# Mutations at the interface of a minibinder and a DUF2237 domain

A phenylalanine in a surface loop was the most distinctive residue of the site studied here, on a DUF2237 domain-containing protein. Nearby lay tryptophans, arginines and stretches of backbone available for hydrogen bonding. The binder was a 63-residue miniprotein with three helices.

Target sequence: MENSRNVLGNELEICCGSPVTGWYRNGKCETNLSDRGAHVICAEMTAEFLEFTKAQGNDLSTPAPMFDFPGLQPGDRWCLCASRWKEALDAGVAPPVVLPATEESALNYVSLEELKQNALDV

Starting binder sequence: NREIRRLSRELAELVQDLAAHQSNAIVIYYAMKRNIAKLKSDEAKIRLLKRYIEIVRRKLRQQ

Predicted complex (target, then binder):
């Protein structure tokens, strides 16, 4: 089976293993046809983004301990829904992205140039 | 058990709807599956599945 590729054309790298992220719960922003949210953009959380996306209905900061979700804090990395990253970009609050950990299908939602302009120094 | 299978499918479908727009819905779903799997009786599993379905439906109504 072919390995997932990132937006740079290379093998997809792990986004975050603590807290574990990804559709397959393996730390990678891998996707499949069942992943209707396209959890493919590896982003590093900022306070601004967490507040914004919560207000839009995507609450990632409130802990849900009964479901083993600790709440994300600034600096945590997470596989975001591609549409949620685009929404934040359009609002001027897109969090930085980790290009090697961002799965290639993100390019169906945003351009590589948009991702690069918001990329961490990698 | 047929009722467990039915409720499990309903929960999975509702979570997929939630996951389309909430970036942590899949984490919640995996935790729900773990919590169901820990239960020993089918009756307890059915009761918890029904509670989880209601939780997810409430979340869907709030978005």
């Amino acid at each position: 089976m072919e390995n997932s590729r990132n937006v740079l054309g290379n093998e997809l790298e792990i986004c975050c293993g603590s807290p574990v992220t990804g559709w397959y719960r393996n730390g990678k922003c891998e996707t499949n046809l069942s992943d209707r949210g396209a959890h493919v953009i590896c982003a590093e959380m900022t306070a601004e983004f967490l507040e914004f996306t919560k207000a839009q209905g995507n609450d990632l900061s409130t802990p849900a301990p009964m479901f083993d979700f600790p709440g994300l804090q600034p600096g945590d990395r997470w596989c975001l829904c591609a549409s949620r990253w685009k929404e934040a970009l359009d609002a001027g609050v897109a969090p930085p992205v980790v290009l090697p950990a961002t799965e290639e299908s993100a390019l169906n939602y945003v351009s590589l140039e948009e991702l690069k302009q918001n990329a961490l120094d990698v | 058990n047929r009722e467990i299978r039915r409720l499990s499918r309903e929960l999975a479908e509702l979570v997929q709807d939630l996951a389309a727009h909430q970036s942590n819905a899949i984490v919640i779903y995996y935790a729900m599956k773990r919590n169901i799997a820990k239960l020993k009786s089918d009756e307890a599993k059915i009761r918890l599945l029904k509670r989880y379905i209601e939780i997810v439906r409430r979340k869907l109504r709030q978005q």

All structures and binding outcomes below were computed predictions, and none was measured. Each design was made by mutating the best sequence up to that point, called the working design, and was compared with it.

## H21->D and S23->L

Binder H21, at the end of the first helix, formed a backbone hydrogen bond with target R84. In the following loop, S23 hydrogen-bonded to target N58, W78 and C81 and lay against L60 and L80. With H21->D and S23->L, predicted binding was judged far worse. The complex could not be modelled reliably. Leucine may have been too bulky and nonpolar for this hydrogen-bonded niche, although the aspartate could also have contributed.

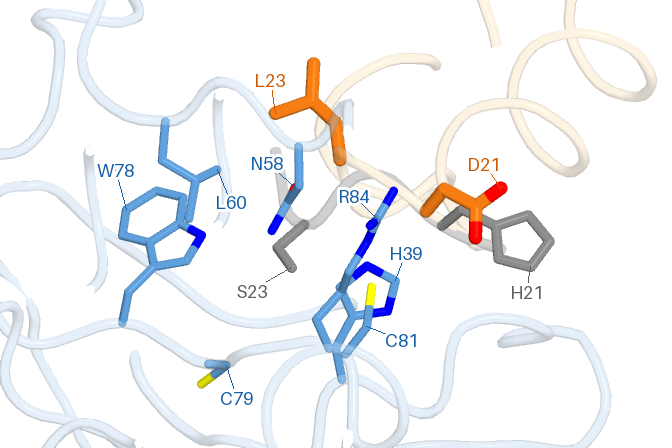
H21->D and S23->L overlaid on the earlier pose near target N58, W78 and R84, with old side chains gray, new ones orange and target residues blue. In every panel, a dashed line is a polar contact in that particular model; only those that persist from model to model count as bonds in the text.

## Y52->H

Binder Y52, in the third helix, rested against the target's loop phenylalanine, F67. The model suggested that Y52->H left affinity far lower than before. No dependable pose emerged. A smaller, more polar ring probably covered F67 poorly or gave less support to the binder's fold.

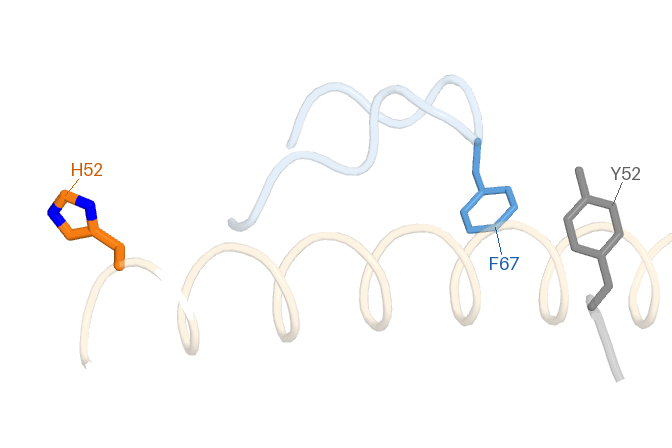
Y52->H overlaid on the earlier pose beside target F67.

## N24->P

Binder loop residue N24 hydrogen-bonded to the backbone of target D59 and contacted L60 and F69. When N24->P was introduced, predicted binding was greatly weakened. The binder's placement became uncertain. Proline removed the side-chain amide and restricted the backbone, either of which could have disturbed the loop.

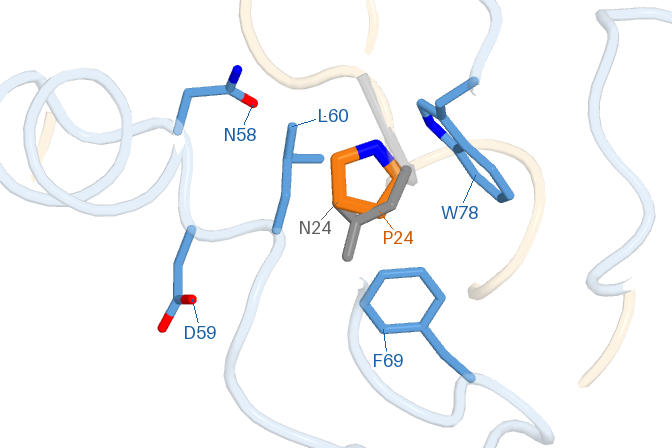
N24->P near target D59, L60 and F69.

## A20->G and S23->D

Binder A20, in the first helix, lay against target R36, while S23 held its hydrogen-bonded niche. The variant carrying A20->G and S23->D was judged about equivalent in predicted binding, and was not retained. Glycine only grazed R36, but aspartate preserved the bonds to target N58, W78 and C81 and added one to H39. Binder Q63 gained a hydrogen bond to target G57, and binder N35 lost its bond to target M66. The niche apparently accepted another short polar residue, though gains and losses may have cancelled.

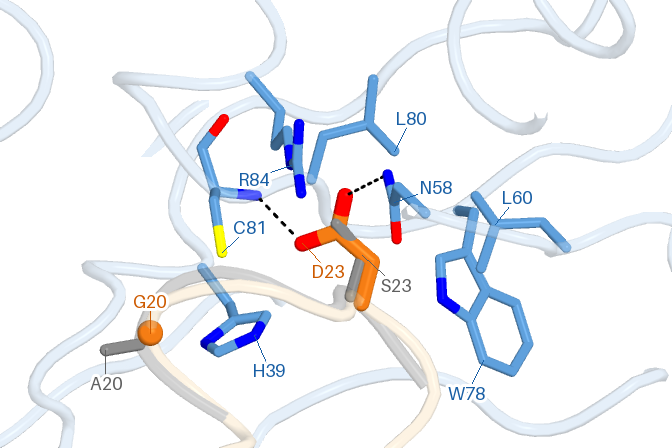
A20->G and S23->D near target H39, N58, W78 and C81.

## S23->K and I26->L

S23->K replaced the same loop serine, and I26->L altered a second-helix residue that contacted target W23. Modelled affinity fell far below that of the working design. No reliable complex was obtained. Lysine, like leucine earlier, may have been too large for binder position 23, but its effect was not separated from that of I26->L.

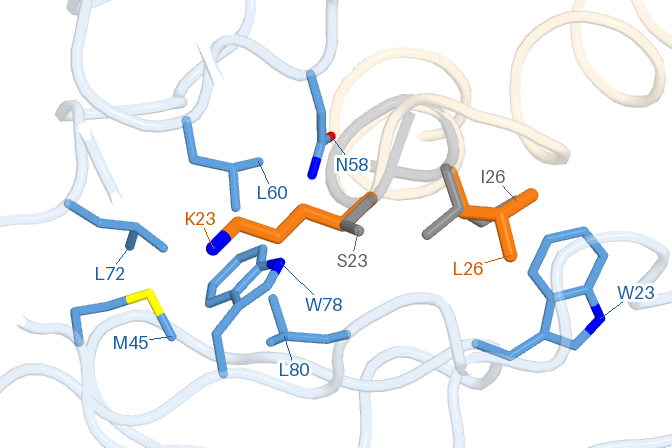
S23->K and I26->L overlaid on the earlier pose near target W23, N58, L60 and W78.

## H21->K

H21->K changed the binder residue whose backbone bonded to target R84. Predicted binding improved, and this became the working design. Lysine made the same backbone bond, so its contacts did not explain the gain. Its greater helix propensity may have steadied the end of the helix.

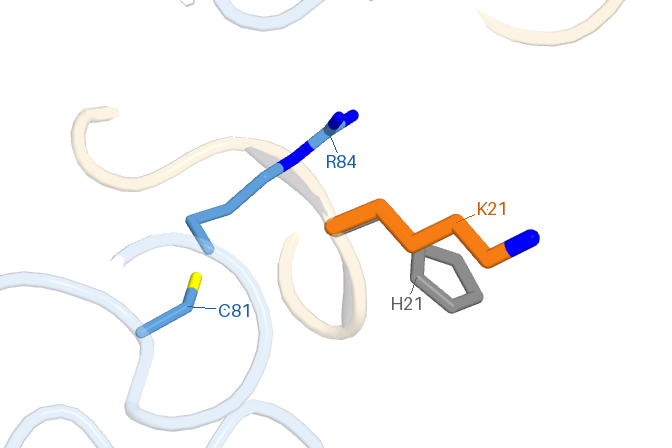
H21->K beside target C81 and R84.

## N24->Q and R34->L

Binder N24 now contacted target L60 and F69 without the bond to D59, and binder R34, in the second helix, formed a salt bridge with target D68. With N24->Q and R34->L, predicted binding was judged far worse. The model found no trustworthy arrangement. Glutamine lengthened the loop side chain and leucine removed the positive charge, and either could have been responsible.

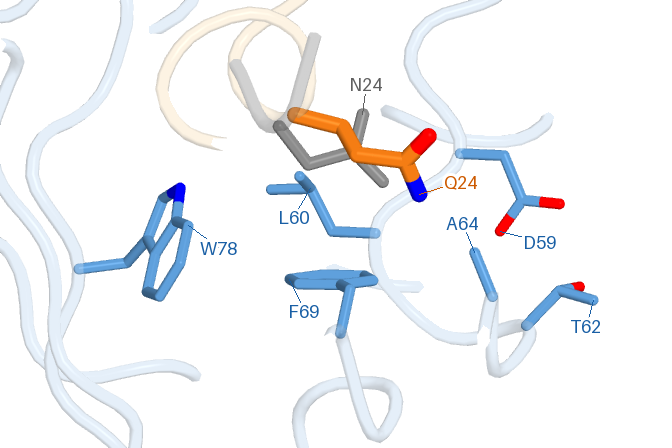
N24->Q near target D59, L60 and F69.

## N24->V

N24->V altered only the binder asparagine lying against target L60 and F69. The model suggested much lower affinity than before. Valine kept the F69 contact but lost L60, and binder S23 lost a hydrogen bond to target N58. Binder Q16 also left target R36, while Q22 settled against target G57. A branched nonpolar residue seemed unable to hold the loop as asparagine did.

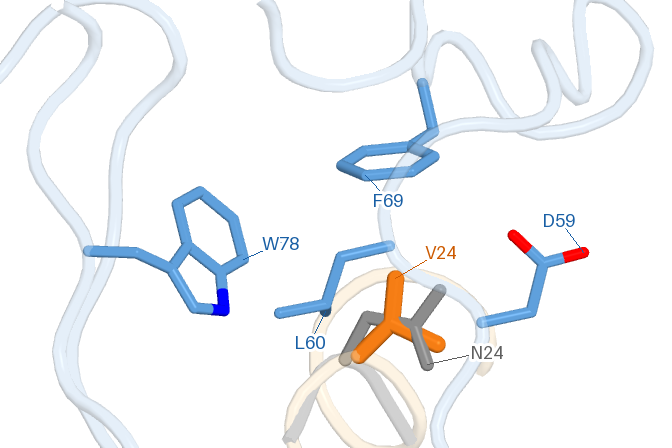
N24->V near target L60, F69 and W78.

## I26->P

Binder I26 met target W23 from the start of the second helix. When I26->P was introduced, predicted binding was essentially unchanged, and the working design stood. Proline retained W23 and reached target H39, to which binder Q22 gained a backbone hydrogen bond. Proline is often tolerated in the first turn of a helix, which probably applied here.

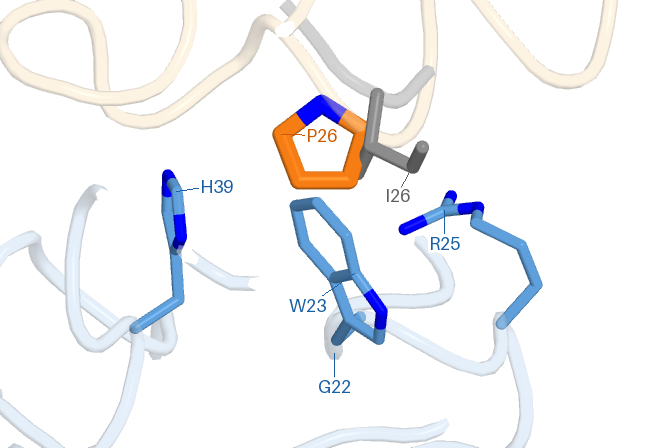
I26->P beside target W23 and H39.

## N35->Q

Binder N35, in the second helix, by now only brushed target M66. The N35->Q variant was judged equivalent in predicted binding and was set aside. Glutamine made no persistent target contact, and binder Q22 lost its hydrogen bond to the backbone of target G57. Neither interaction appeared to contribute much.

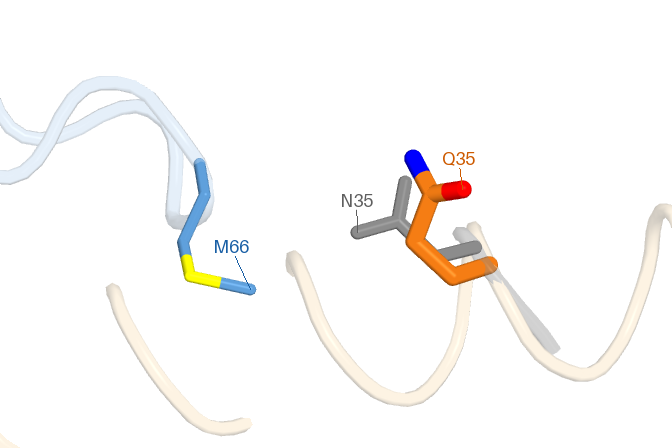
N35->Q near target M66.

## K21->R and Y52->E

Binder K21 bonded through its backbone to target R84, and Y52 lay against target F67. The model suggested that K21->R with Y52->E left affinity far lower. The pose could not be established. Arginine was a conservative replacement, whereas glutamate put a charge where an aromatic ring had been. Given the result of Y52->H, losing the tyrosine was the likelier cause.

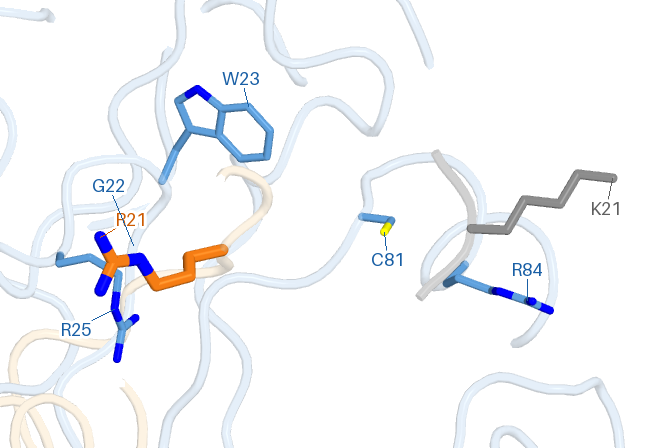
K21->R overlaid on the earlier pose near target W23, C81 and R84.

## A19->V and R34->F

Binder A19, in the first helix, contacted target W23 and made a backbone hydrogen bond to H39, while binder R34 paired with target D68. Introducing A19->V and R34->F weakened predicted binding. Valine kept W23 but lost the H39 bond, and phenylalanine found no stable partner. Binder Q16, Q22 and V27 also lost contacts with target R36, G57 and F69, respectively. Both the added bulk at position 19 and the missing salt bridge were plausible causes.

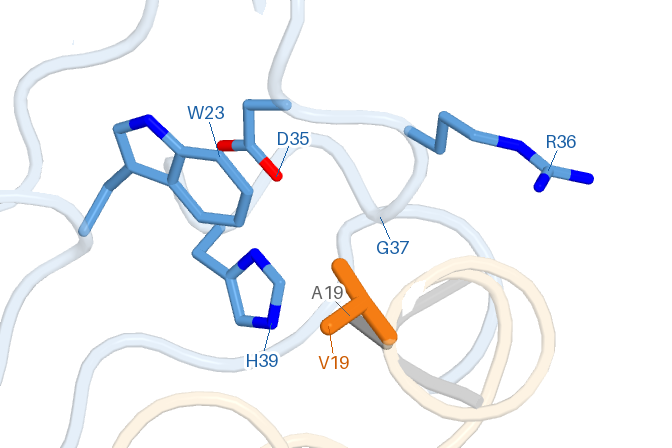
A19->V near target W23, R36 and H39.

## D17->E and I28->V

Binder D17, in the first helix, formed a salt bridge with target R36, and I28, in the second, contacted target F67. With D17->E and I28->V, predicted binding was judged worse. Glutamate only skimmed R36, while valine still met F67. Although both mutations were conservative, the longer acid may have been misaligned, and the smaller valine may have covered less of the ring.

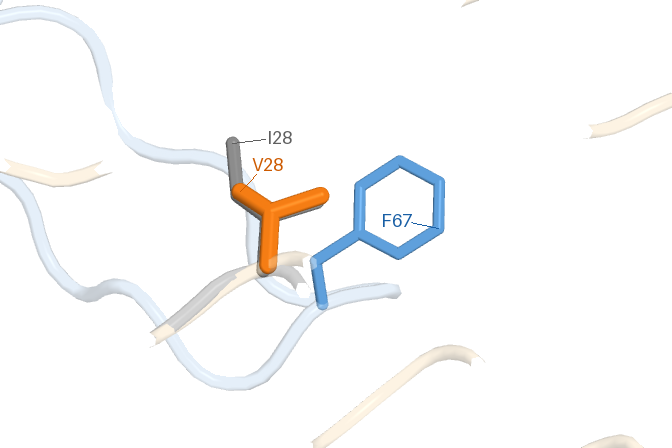
I28->V beside target F67.

## V27->A and A44->D

Binder V27, in the second helix, lay against target R25, F69 and W78, whereas A44, in the third, made no lasting target contact. The model suggested that V27->A with A44->D left affinity higher than before, and both were carried forward. Alanine contacted only W78, aspartate stayed clear of the target, and binder Q16 lost its contact with target R36. A smaller residue may have let the helix sit more comfortably, but an indirect contribution from D44 could not be excluded.

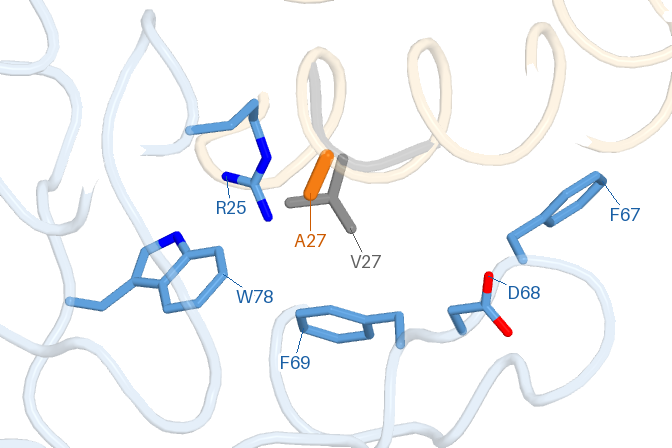
V27->A near target R25, F69 and W78.

## Q22->M and N24->V

In the binder loop, Q22 lightly touched target H39, G57, N58 and C81, and N24 contacted target L60 and F69. When Q22->M and N24->V were introduced, predicted binding was weakened. Methionine remained loosely engaged, valine again lost L60, and binder Q63 gained a hydrogen bond to target G57. Since N24->V had been unfavorable alone, it probably accounted for the decline.

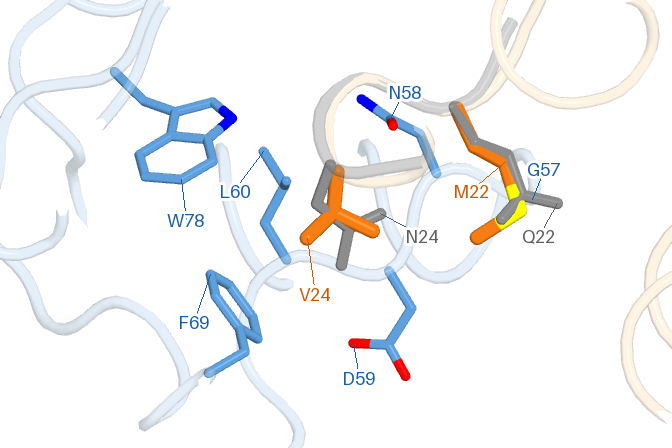
Q22->M and N24->V near target G57, N58, L60 and F69.

## A27->L and R34->H

Binder A27 rested on target W78, and R34 paired with target D68. The variant with A27->L and R34->H was judged far worse in predicted binding. Leucine reached F69 as well as W78, while histidine made no consistent contact. Crowding at position 27, loss of the salt bridge, or both may have outweighed the added contact.

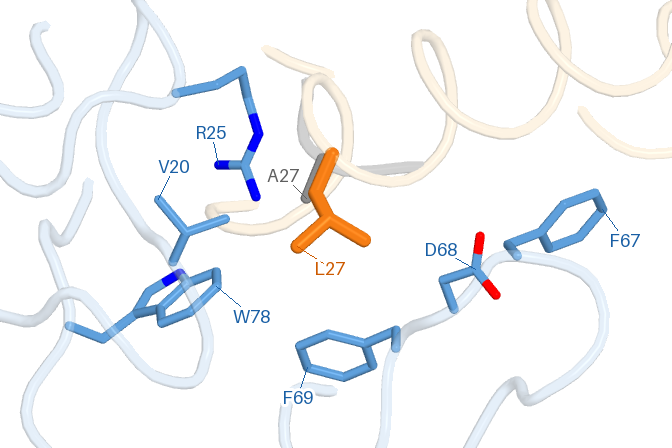
A27->L near target R25, F69 and W78.

## N24->F and R34->N

N24->F replaced the binder residue beside target L60 and F69, and R34->N replaced the partner of target D68. Modelled affinity was much lower than before. Phenylalanine contacted target A64, F67 and F69 but not L60, and the new asparagine did not engage the target. Binder I26 gained contacts with target G22, H39 and W78, while binder A19 lost its bond to H39. The ring may have shifted the binder, although the salt bridge was lost at the same time.

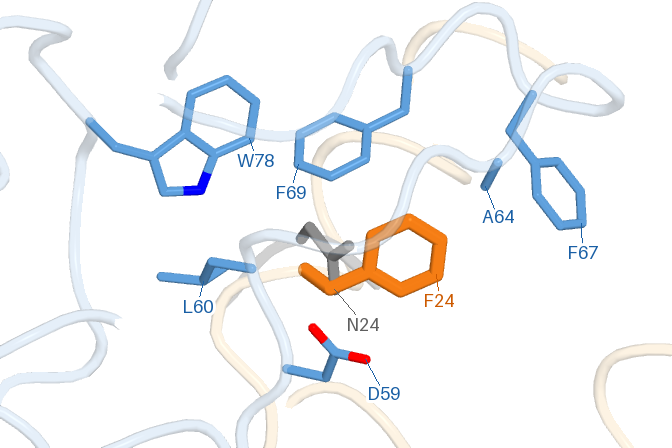
N24->F near target L60, A64, F67 and F69.

## I26->M and A27->M

Binder I26 and A27 contacted target W23 and W78, respectively. Introducing I26->M and A27->M greatly weakened predicted binding. M26 retained W23, and M27 spread across target R25, F69 and W78. Binder Q22 gained contacts with target N58 and D59, and N24 with W78, but binder A19 lost target W23. This pattern suggested displacement by a large residue at position 27, though M26 may have shared the responsibility.

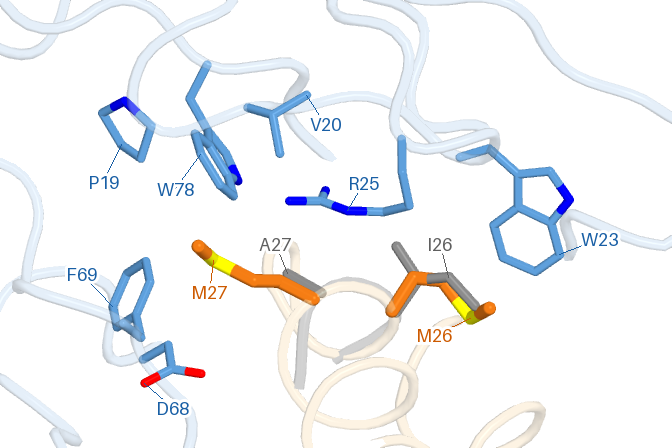
I26->M and A27->M near target W23, R25, F69 and W78.

## Q16->K and Q22->M

Binder Q16, in the first helix, now lay against target W23, while Q22 made only glancing contact with target H39, G57, N58 and C81. With Q16->K and Q22->M, predicted binding was judged better, and both were retained. Lysine lay against target R36, and methionine remained peripheral. Binder N24 gained contact with target W78, and binder Q63 hydrogen-bonded to target G57 and R84. The benefit may have come from this resettling, and could not be assigned to either mutation alone.

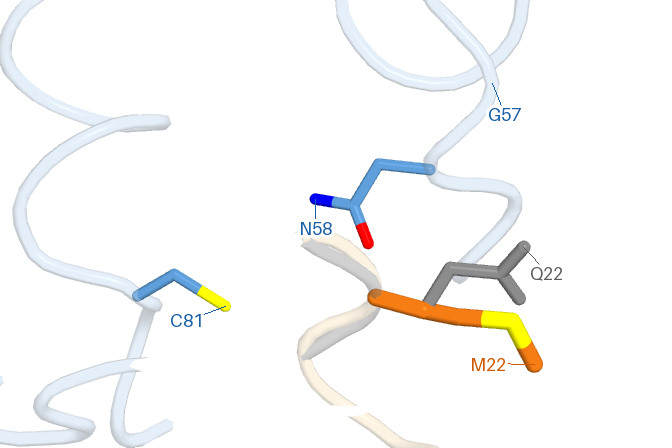
Q22->M near target G57, N58 and C81.

## The resulting binder

That last design was the best overall. It carried Q16->K, H21->K, Q22->M, V27->A and A44->D, had a confidently modelled interface, and was predicted to bind far better than the starting sequence.

Final binder sequence: NREIRRLSRELAELVKDLAAKMSNAIAIYYAMKRNIAKLKSDEDKIRLLKRYIEIVRRKLRQQ

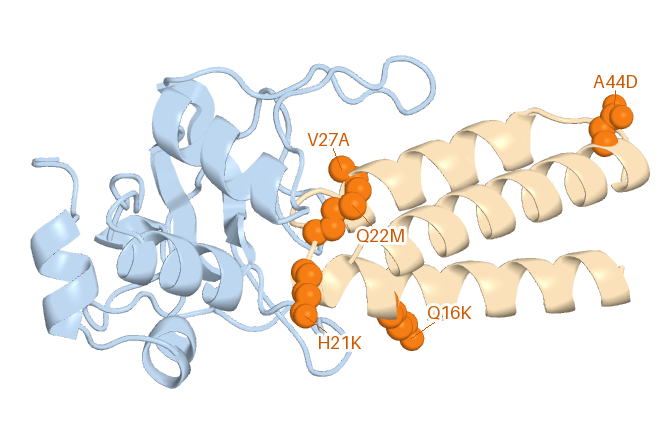
The final complex, with the target pale blue, the binder pale orange and side chains differing from the start shown as orange spheres.

## What the target asked of a binder

The predictions favored a compact, polar binder loop against target N58, L60, W78 and C81. Binder position 23 accommodated serine or, alongside A20->G, aspartate, whereas designs with leucine or lysine there fared far worse. Position 24 favored asparagine, and every design replacing it lost predicted affinity.

Target F67 was covered by binder I28, A31, M32 and Y52, and the predictions argued against histidine or glutamate in place of that tyrosine. Near target W78, the best designs had alanine at binder position 27, while those with leucine or methionine fared poorly despite additional contacts. Target W23 was met by binder A19 and a nonpolar residue at position 26, where isoleucine and proline both served.

Charged pairs completed the interface, with binder E13 and D17 facing target R36 and binder R34 facing target D68. Every design lacking R34 had weaker predicted binding, although each carried a second mutation. Lysine was favored over histidine at binder position 21, and position 35 accepted either amide. Overall, the predictions favored keeping the polar loop, the cover over F67 and the salt bridges, while avoiding added bulk at binder positions 23, 24 and 27.